# Mutating a minibinder against a Parcubacteria GspH domain

The target was a general secretion pathway GspH domain-containing protein from the Parcubacteria group.

Target sequence: MYVSWSQTAHHGTAVTAVVDLIQKAERNALASVEGTDWILEQTSANSVTLRNSSSTISETIMLPNDATMDWNSKTSYIFSTPRGLTDETGSITIQTAEKATDIVIRSNGTLDVSSTAL

Starting binder: MEEYRRRLERLLERLKEKQDRLEEAIRSGASSEEIANIESMISGIRKMISVVEKKIRKLEAAA

Co-folded model of the target and the binder:
């Protein structure tokens, strides 16, 4: 009946962290921060790095230990300045023991988020 | 049941793709850091598969 508060918080936190970083990549590229493209890349099962294309600025987030990701067939998304868009639609699945969330990153800049109980 | 089996099929495809990438990385002399990252991703996908397989077995046992 009850969902564990800590597991629910971990899954939601992981999804929010990844969505926030995607949106930051879009904003940085739209604003031409550093005058470069911005790259979002998976750097381990539970880590994501946002960097500019010259690698002079980077930020890595770690998801909670019980969260893992499947970036499907991609390892990175490039968000091109100055439009702030990626060149093709793709998805990232975030999975914990009780839930999987699919984040679809569309080439028009929108994000579609949906979840499935496990 | 079909949704979970479809998800499992996708994960098995991803596992195969990552294993192929690991083989190519080793063959091409990629750095130890790159190889470790791919190995981490493979381990993560195996965990995802295990959870989905357990769900499928649970549902099959209830039938």
């Amino acid at each position: 009946m009850y969902v564990s508060w800590s597991q629910t918080a971990h899954h939601g936190t992981a999804v929010t962290a990844v969505v926030d970083l995607i949106q930051k990549a879009e904003r940085n590229a739209l604003a031409s921060v550093e005058g470069t493209d911005w790259i979002l890349e998976q750097t381990s099962a539970n880590s994501v790095t946002l960097r500019n294309s010259s690698s002079t600025i980077s930020e890595t987030i770690m998801l909670p230990n019980d969260a893992t990701m499947d970036w499907n067939s991609k390892t990175s998304y490039i968000f091109s300045t100055p439009r702030g868009l990626t060149d093709e639609t793709g998805s990232i699945t975030i999975q914990t023991a009780e839930k999987a969330t699919d984040i679809v990153i569309r080439s028009n800049g929108t994000l579609d988020v949906s979840s499935t109980a496990l | 049941m079909e949704e979970y089996r479809r998800r499992l099929e996708r994960l098995l495809e991803r596992l195969k793709e990552k294993q192929d990438r690991l083989e190519e990385a080793i063959r091409s002399g990629a750095s130890s850091e790159e190889i470790a990252n791919i190995e981490s991703m493979i381990s993560g996908i195996r965990k995802m598969i295990s959870v989905v397989e357990k769900k499928i077995r649970k549902l099959e046992a209830a039938a």

All structures and rankings here were predicted, and none was checked by experiment.

## Step 1: Arg7Glu/Glu17Lys

Arg7Glu/Glu17Lys ranked worse than the starting binder, which remained the template, the best design so far. On the binder's first helix, Arg7 had formed a salt bridge with target Asp102, and Glu17 a hydrogen bond with target Ser73. The variant could not be placed reliably. Repulsion between Glu7 and that aspartate was plausible, but either charge reversal could have contributed.

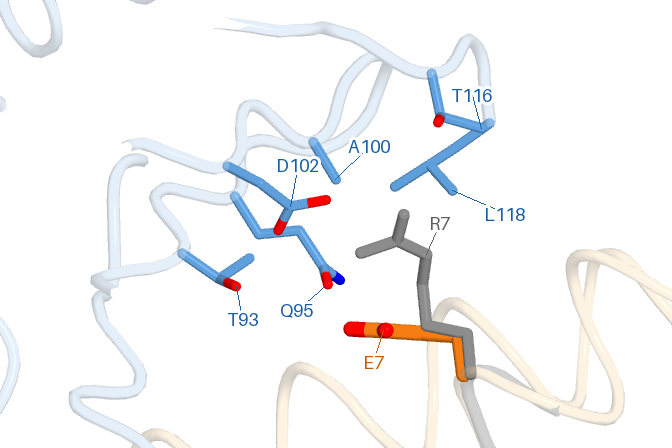
Arg7Glu overlaid on the template's pose near target Asp102 and Thr116, with the old side chain gray, the new orange and target residues blue. These views use one predicted model apiece and draw its polar contacts as dashes; the text follows the consensus of the predictions, so the two can differ.

## Step 2: Arg7Trp

Arg7Trp also ranked worse and was dropped. Its binding mode was uncertain. Tryptophan is bulky and uncharged, so it could not replace the salt bridge to target Asp102, which probably helped position the helix.

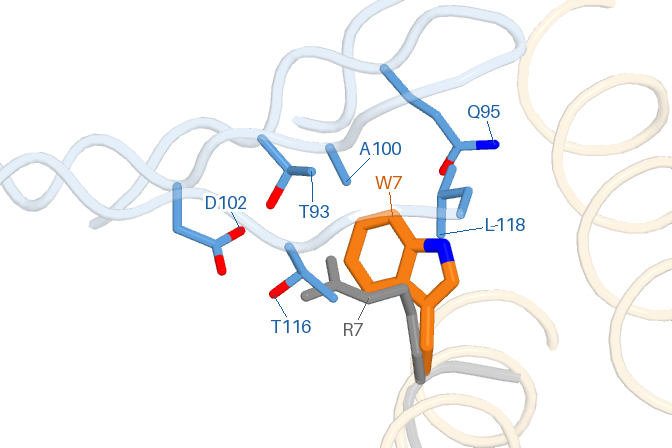
Arg7Trp overlaid on the template's pose near target Gln95, Ala100 and Asp102.

## Step 3: Arg14Ser

Arg14Ser ranked better and became the template. The first-helix arginine had lain against target Asp70 and Asn72; serine hydrogen-bonded to that aspartate instead. Binder Arg7 gained contact with target Ala100, and binder Met48 with target Thr93, although Glu17 lost its hydrogen bond. The smaller side chain may have let the helices settle closer.

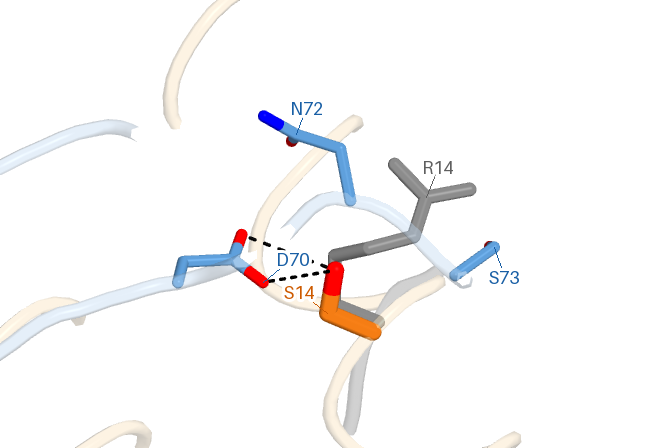
Arg14Ser beside target Asp70, Asn72 and Ser73.

## Step 4: Ser40Asp

Ser40Asp left the ranking essentially unchanged and was not kept. On the second helix, aspartate preserved serine's hydrogen bond to the backbone of target Ala45 but lost the packing on target Ser44, which was apparently dispensable.

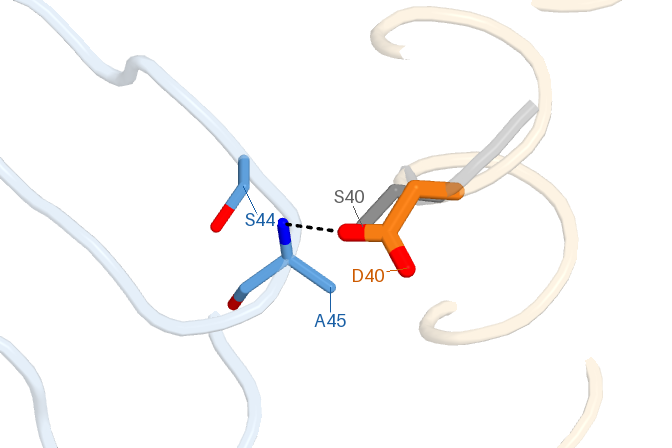
Ser40Asp beside target Ser44 and Ala45.

## Step 5: Leu11Met/Met48Phe

Leu11Met/Met48Phe ranked worse, so the template stood. Binder Leu11 had rested on target Asp70, whereas methionine only grazed target Gln95. On the second helix, Met48 had spanned target Thr68, Met69, Asp70, Thr93 and Gln95. Phenylalanine kept the first and last and added target Thr96, perhaps being too rigid to follow the same surface. New salt bridges from binder Arg10 and Lys18 came with lost contacts at binder Ser40 and Val51.

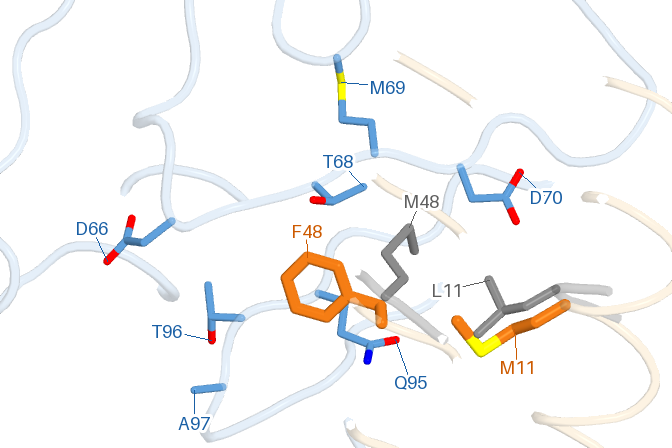
Leu11Met/Met48Phe near target Thr68, Asp70, Gln95 and Thr96.

## Step 6: Arg7Lys/Leu11Phe

Arg7Lys/Leu11Phe ranked far worse and was discarded. No dependable pose emerged. Lysine kept the charge but lacked the branched tip of Arg7, which had bonded to both Asp102 and Thr116 on the target. Phenylalanine might also have crowded target Asp70; the two effects could not be separated.

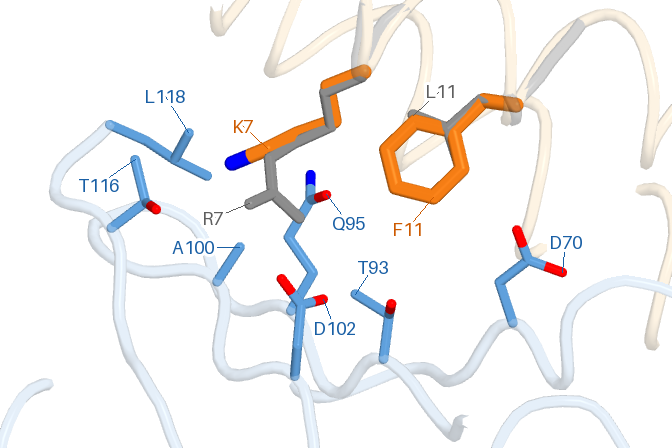
Arg7Lys/Leu11Phe overlaid on the template's pose near target Asp70, Asp102 and Thr116.

## Step 7: Gly44Lys/Val52Ile

With Gly44Lys/Val52Ile the ranking was again far worse, and the template was retained. On the second helix, Gly44 had skimmed target Ala45 and Thr68, and Val52 target Gln95. The variant's placement was unresolved. Both mutations added bulk, and lysine especially may have found too little room.

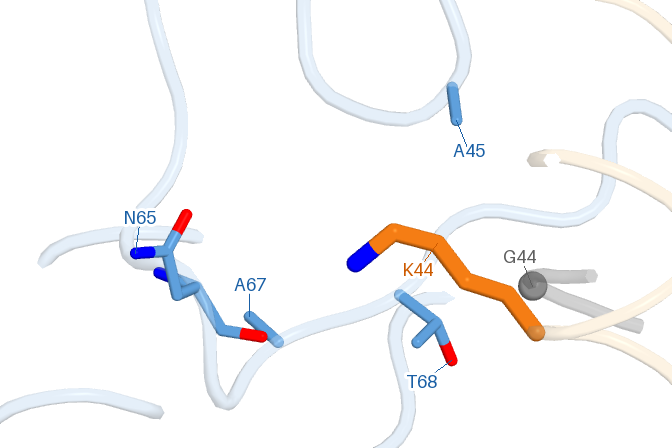
Gly44Lys near target Ala45, Asn65, Ala67 and Thr68.

## Step 8: Arg10Glu/Met48Glu

Arg10Glu/Met48Glu ranked far worse and went no further. Binder Arg10 had lightly contacted target Asp70 and Asp102, while Met48 had packed broadly across the strands. The model could not dock the variant convincingly, possibly because two new negative charges faced an acidic patch, one replacing a largely nonpolar contact.

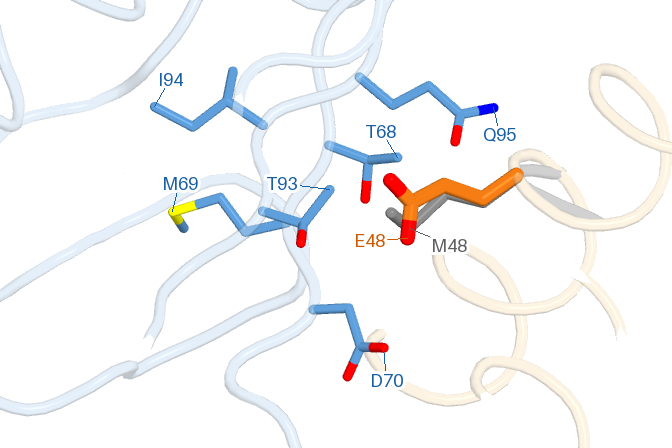
Met48Glu overlaid on the template's pose near target Thr68, Asp70 and Gln95.

## Step 9: Tyr4His/Ser40Asn

Tyr4His/Ser40Asn was set aside after ranking far worse. Binder Tyr4 had packed on target Thr116 and Leu118 and hydrogen-bonded to the Ala117 backbone between them, while binder Ser40 had engaged target Ser44 and Ala45. With no trustworthy pose, the cause stayed unclear, though the smaller, polar histidine may have covered the leucine poorly.

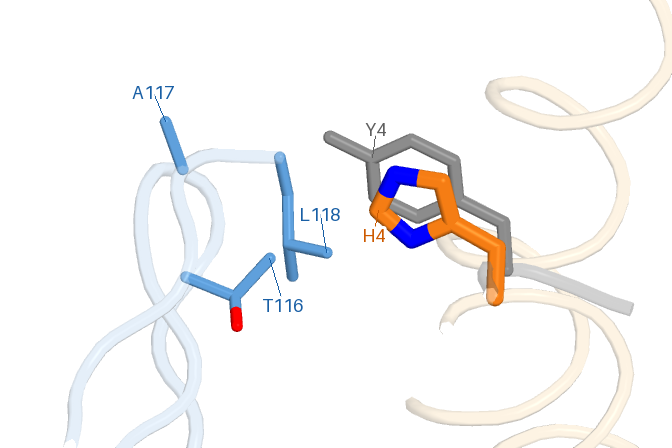
Tyr4His beside target Thr116, Ala117 and Leu118.

## Step 10: Lys55Ser

Lys55Ser ranked level with the template and was not adopted. The second-helix lysine had lain against target Leu118, which serine hardly reached, and binder Tyr4 slipped off target Thr116. Neither contact seemed to count for much.

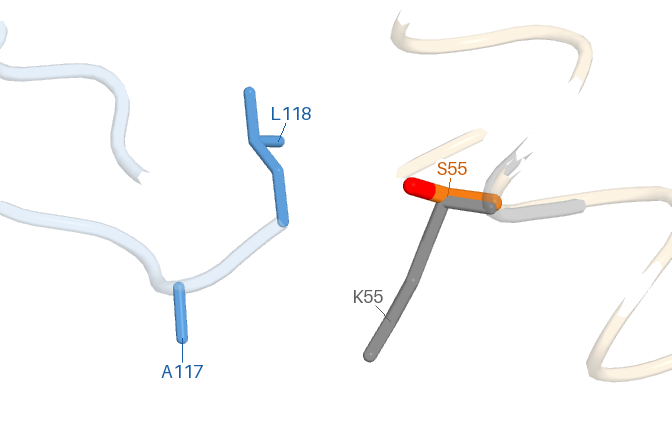
Lys55Ser beside target Ala117 and Leu118.

## Step 11: Tyr4Met

Tyr4Met made little difference to the ranking, and tyrosine stayed. Methionine still packed on target Leu118 but gave up the other tyrosine contacts. Binder Asn37 gained a hydrogen bond to the target Thr43 backbone, and binder Arg7 left target Ala100. Nonpolar cover for the leucine may have been position 4's main job.

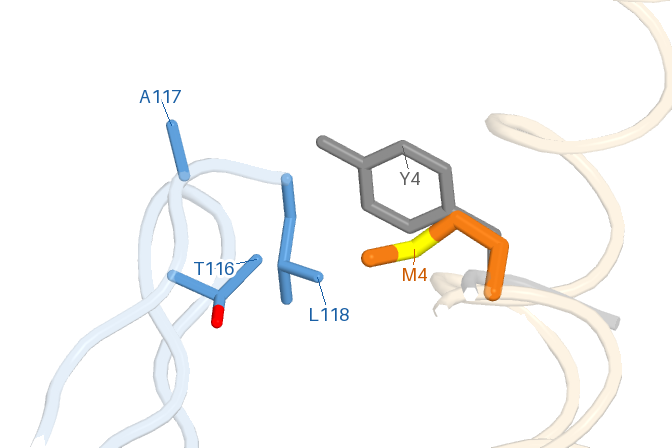
Tyr4Met beside target Thr116, Ala117 and Leu118.

## Step 12: Val52Pro

Val52Pro ranked worse and was rejected. Valine's light contact with target Gln95 vanished, and binder Tyr4 and Arg7 lost contacts, despite new polar ones from binder Arg10 and Arg21. Proline cannot donate a backbone hydrogen bond and probably distorted the second helix.

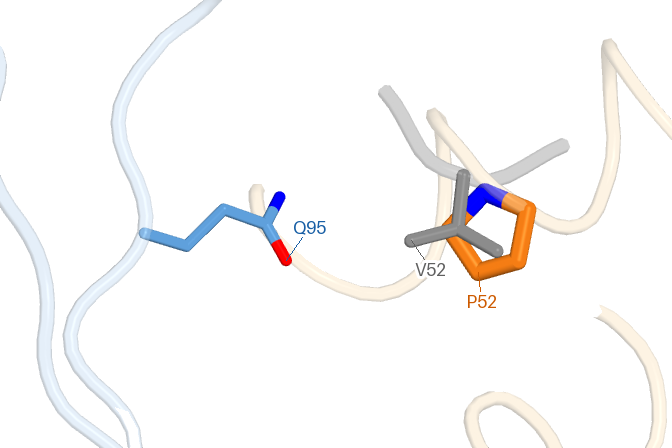
Val52Pro near target Gln95.

## Step 13: Glu17Phe/Glu33Gln

Glu17Phe/Glu33Gln ranked better, and both mutations entered the template. Neither glutamate had held a lasting contact. Phe17 now laid its ring on target Ser73, in a loop, while Gln33 on the second helix remained uninvolved. The added packing was the likelier explanation, although removing negative charge may also have helped.

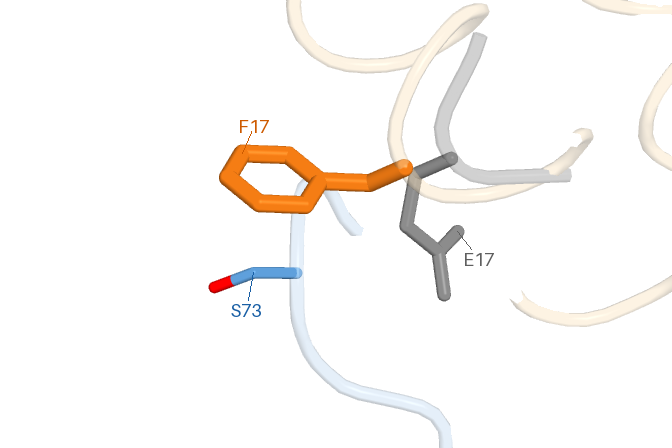
Glu17Phe beside target Ser73.

## Step 14: Ser40Asp/Ile45Leu

Ser40Asp/Ile45Leu ranked better still and was carried forward. On the second helix, Leu45 packed on target Asp70, which isoleucine had only brushed. Asp40 again kept just the bond to target Ala45, and binder Arg7, Lys18 and Met48 each shed a contact. Since Ser40Asp alone had been neutral in an earlier template, leucine's different branching probably supplied the gain.

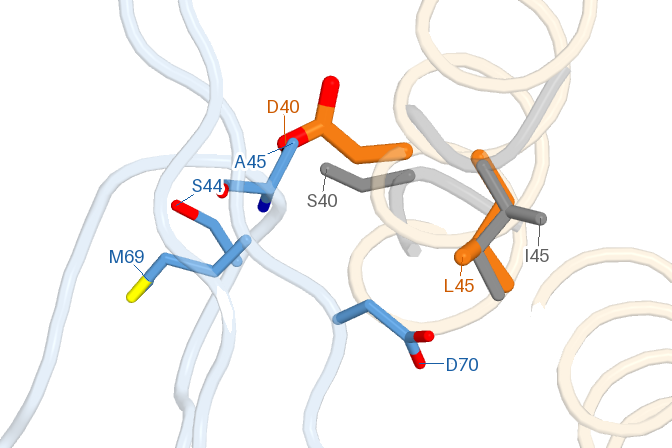
Ser40Asp/Ile45Leu near target Ser44, Ala45, Met69 and Asp70.

## Step 15: Glu3Asn/Leu11Asn

Glu3Asn/Leu11Asn ranked better and became the new template. Both first-helix positions loosened their own contacts: Asn3 lost glutamate's hydrogen bond to target Thr116, and Asn11 only grazed target Asp70. Binder Arg7 also lost its bond to that threonine. However, binder Ser14 now packed on target Asn72 and hydrogen-bonded to its backbone, and binder Lys18 formed a salt bridge with target Asp70. The benefit seemed indirect and could not be assigned to either mutation.

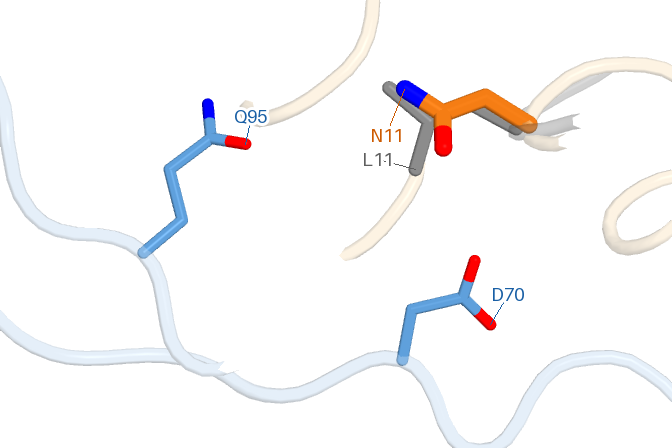
Leu11Asn near target Asp70 and Gln95.

## Step 16: Arg5Lys/Phe17Glu

Arg5Lys/Phe17Glu ranked worse, leaving the template intact. Binder position 5 made no persistent contact before or after. Phe17 had covered target Ser73 and Thr75, whereas glutamate just reached the latter. Binder Ser14 moved from target Asn72 to the neighboring Ser73 backbone, and the Lys18 salt bridge disappeared, suggesting that the ring had steadied this region.

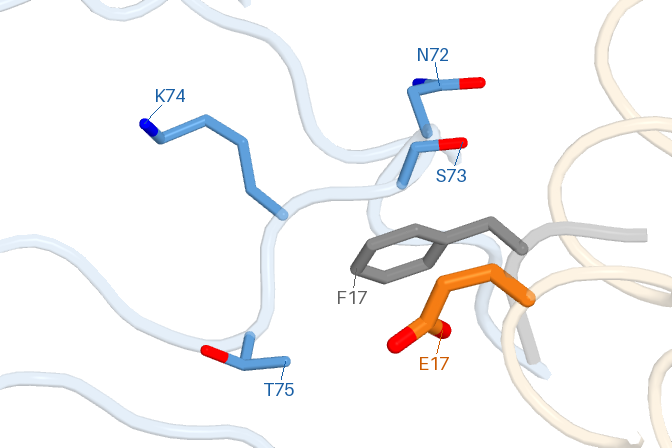
Phe17Glu beside target Asn72, Ser73, Lys74 and Thr75.

## Step 17: Asn11Leu/Phe17Glu

Asn11Leu/Phe17Glu ranked worse too and was not retained. Binder Leu11 regained its packing on target Asp70, and Glu17 contacted target Ser73 but not Thr75. The Ser14 contacts with target Asn72 and the Lys18 salt bridge were lost again, pointing toward the shared Phe17Glu mutation without isolating it.

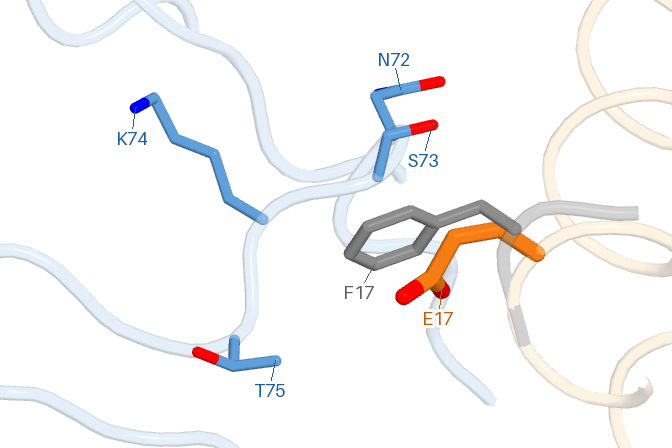
Phe17Glu near target Asn72, Ser73, Lys74 and Thr75.

## What the predictions favored

The best design came from step 15. It carried Glu3Asn/Leu11Asn/Arg14Ser/Glu17Phe/Glu33Gln/Ser40Asp/Ile45Leu, ranked far better than the start and had a confidently predicted interface.

Final binder: MENYRRRLERNLESLKFKQDRLEEAIRSGASSQEIANIEDMISGLRKMISVVEKKIRKLEAAA

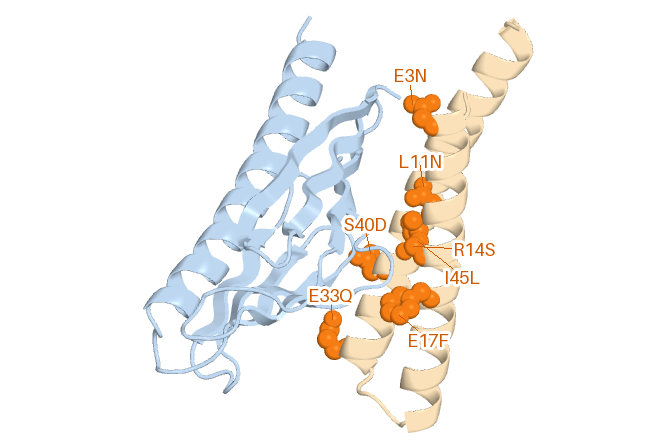
The final complex, with the target pale blue, the binder pale orange and side chains changed from the start as orange spheres.

On the binder's first helix, the predictions favored arginine at 7 against target Asp102, and a small polar serine at 14 joined by lysine at 18 around target Asp70 and Asn72. An aromatic ring at 17 appeared to suit the target's Ser73–Thr75 loop, while tyrosine or methionine at 4 covered target Leu118.

On the second helix, they favored flexible, nonpolar Met48 across the target strands bearing Thr68 and Gln95, with Leu45 against target Asp70. Binder position 40 accepted serine or aspartate for bonding to the target Ala45 backbone, and 55 tolerated shortening.

The clearest things to avoid were tryptophan at binder position 7 and proline at 52. Paired mutations also cautioned, less conclusively, against acidic residues at 7, 10, 17 or 48, lysine at 7, histidine at 4, rings at 11 or 48, and bulk at 44.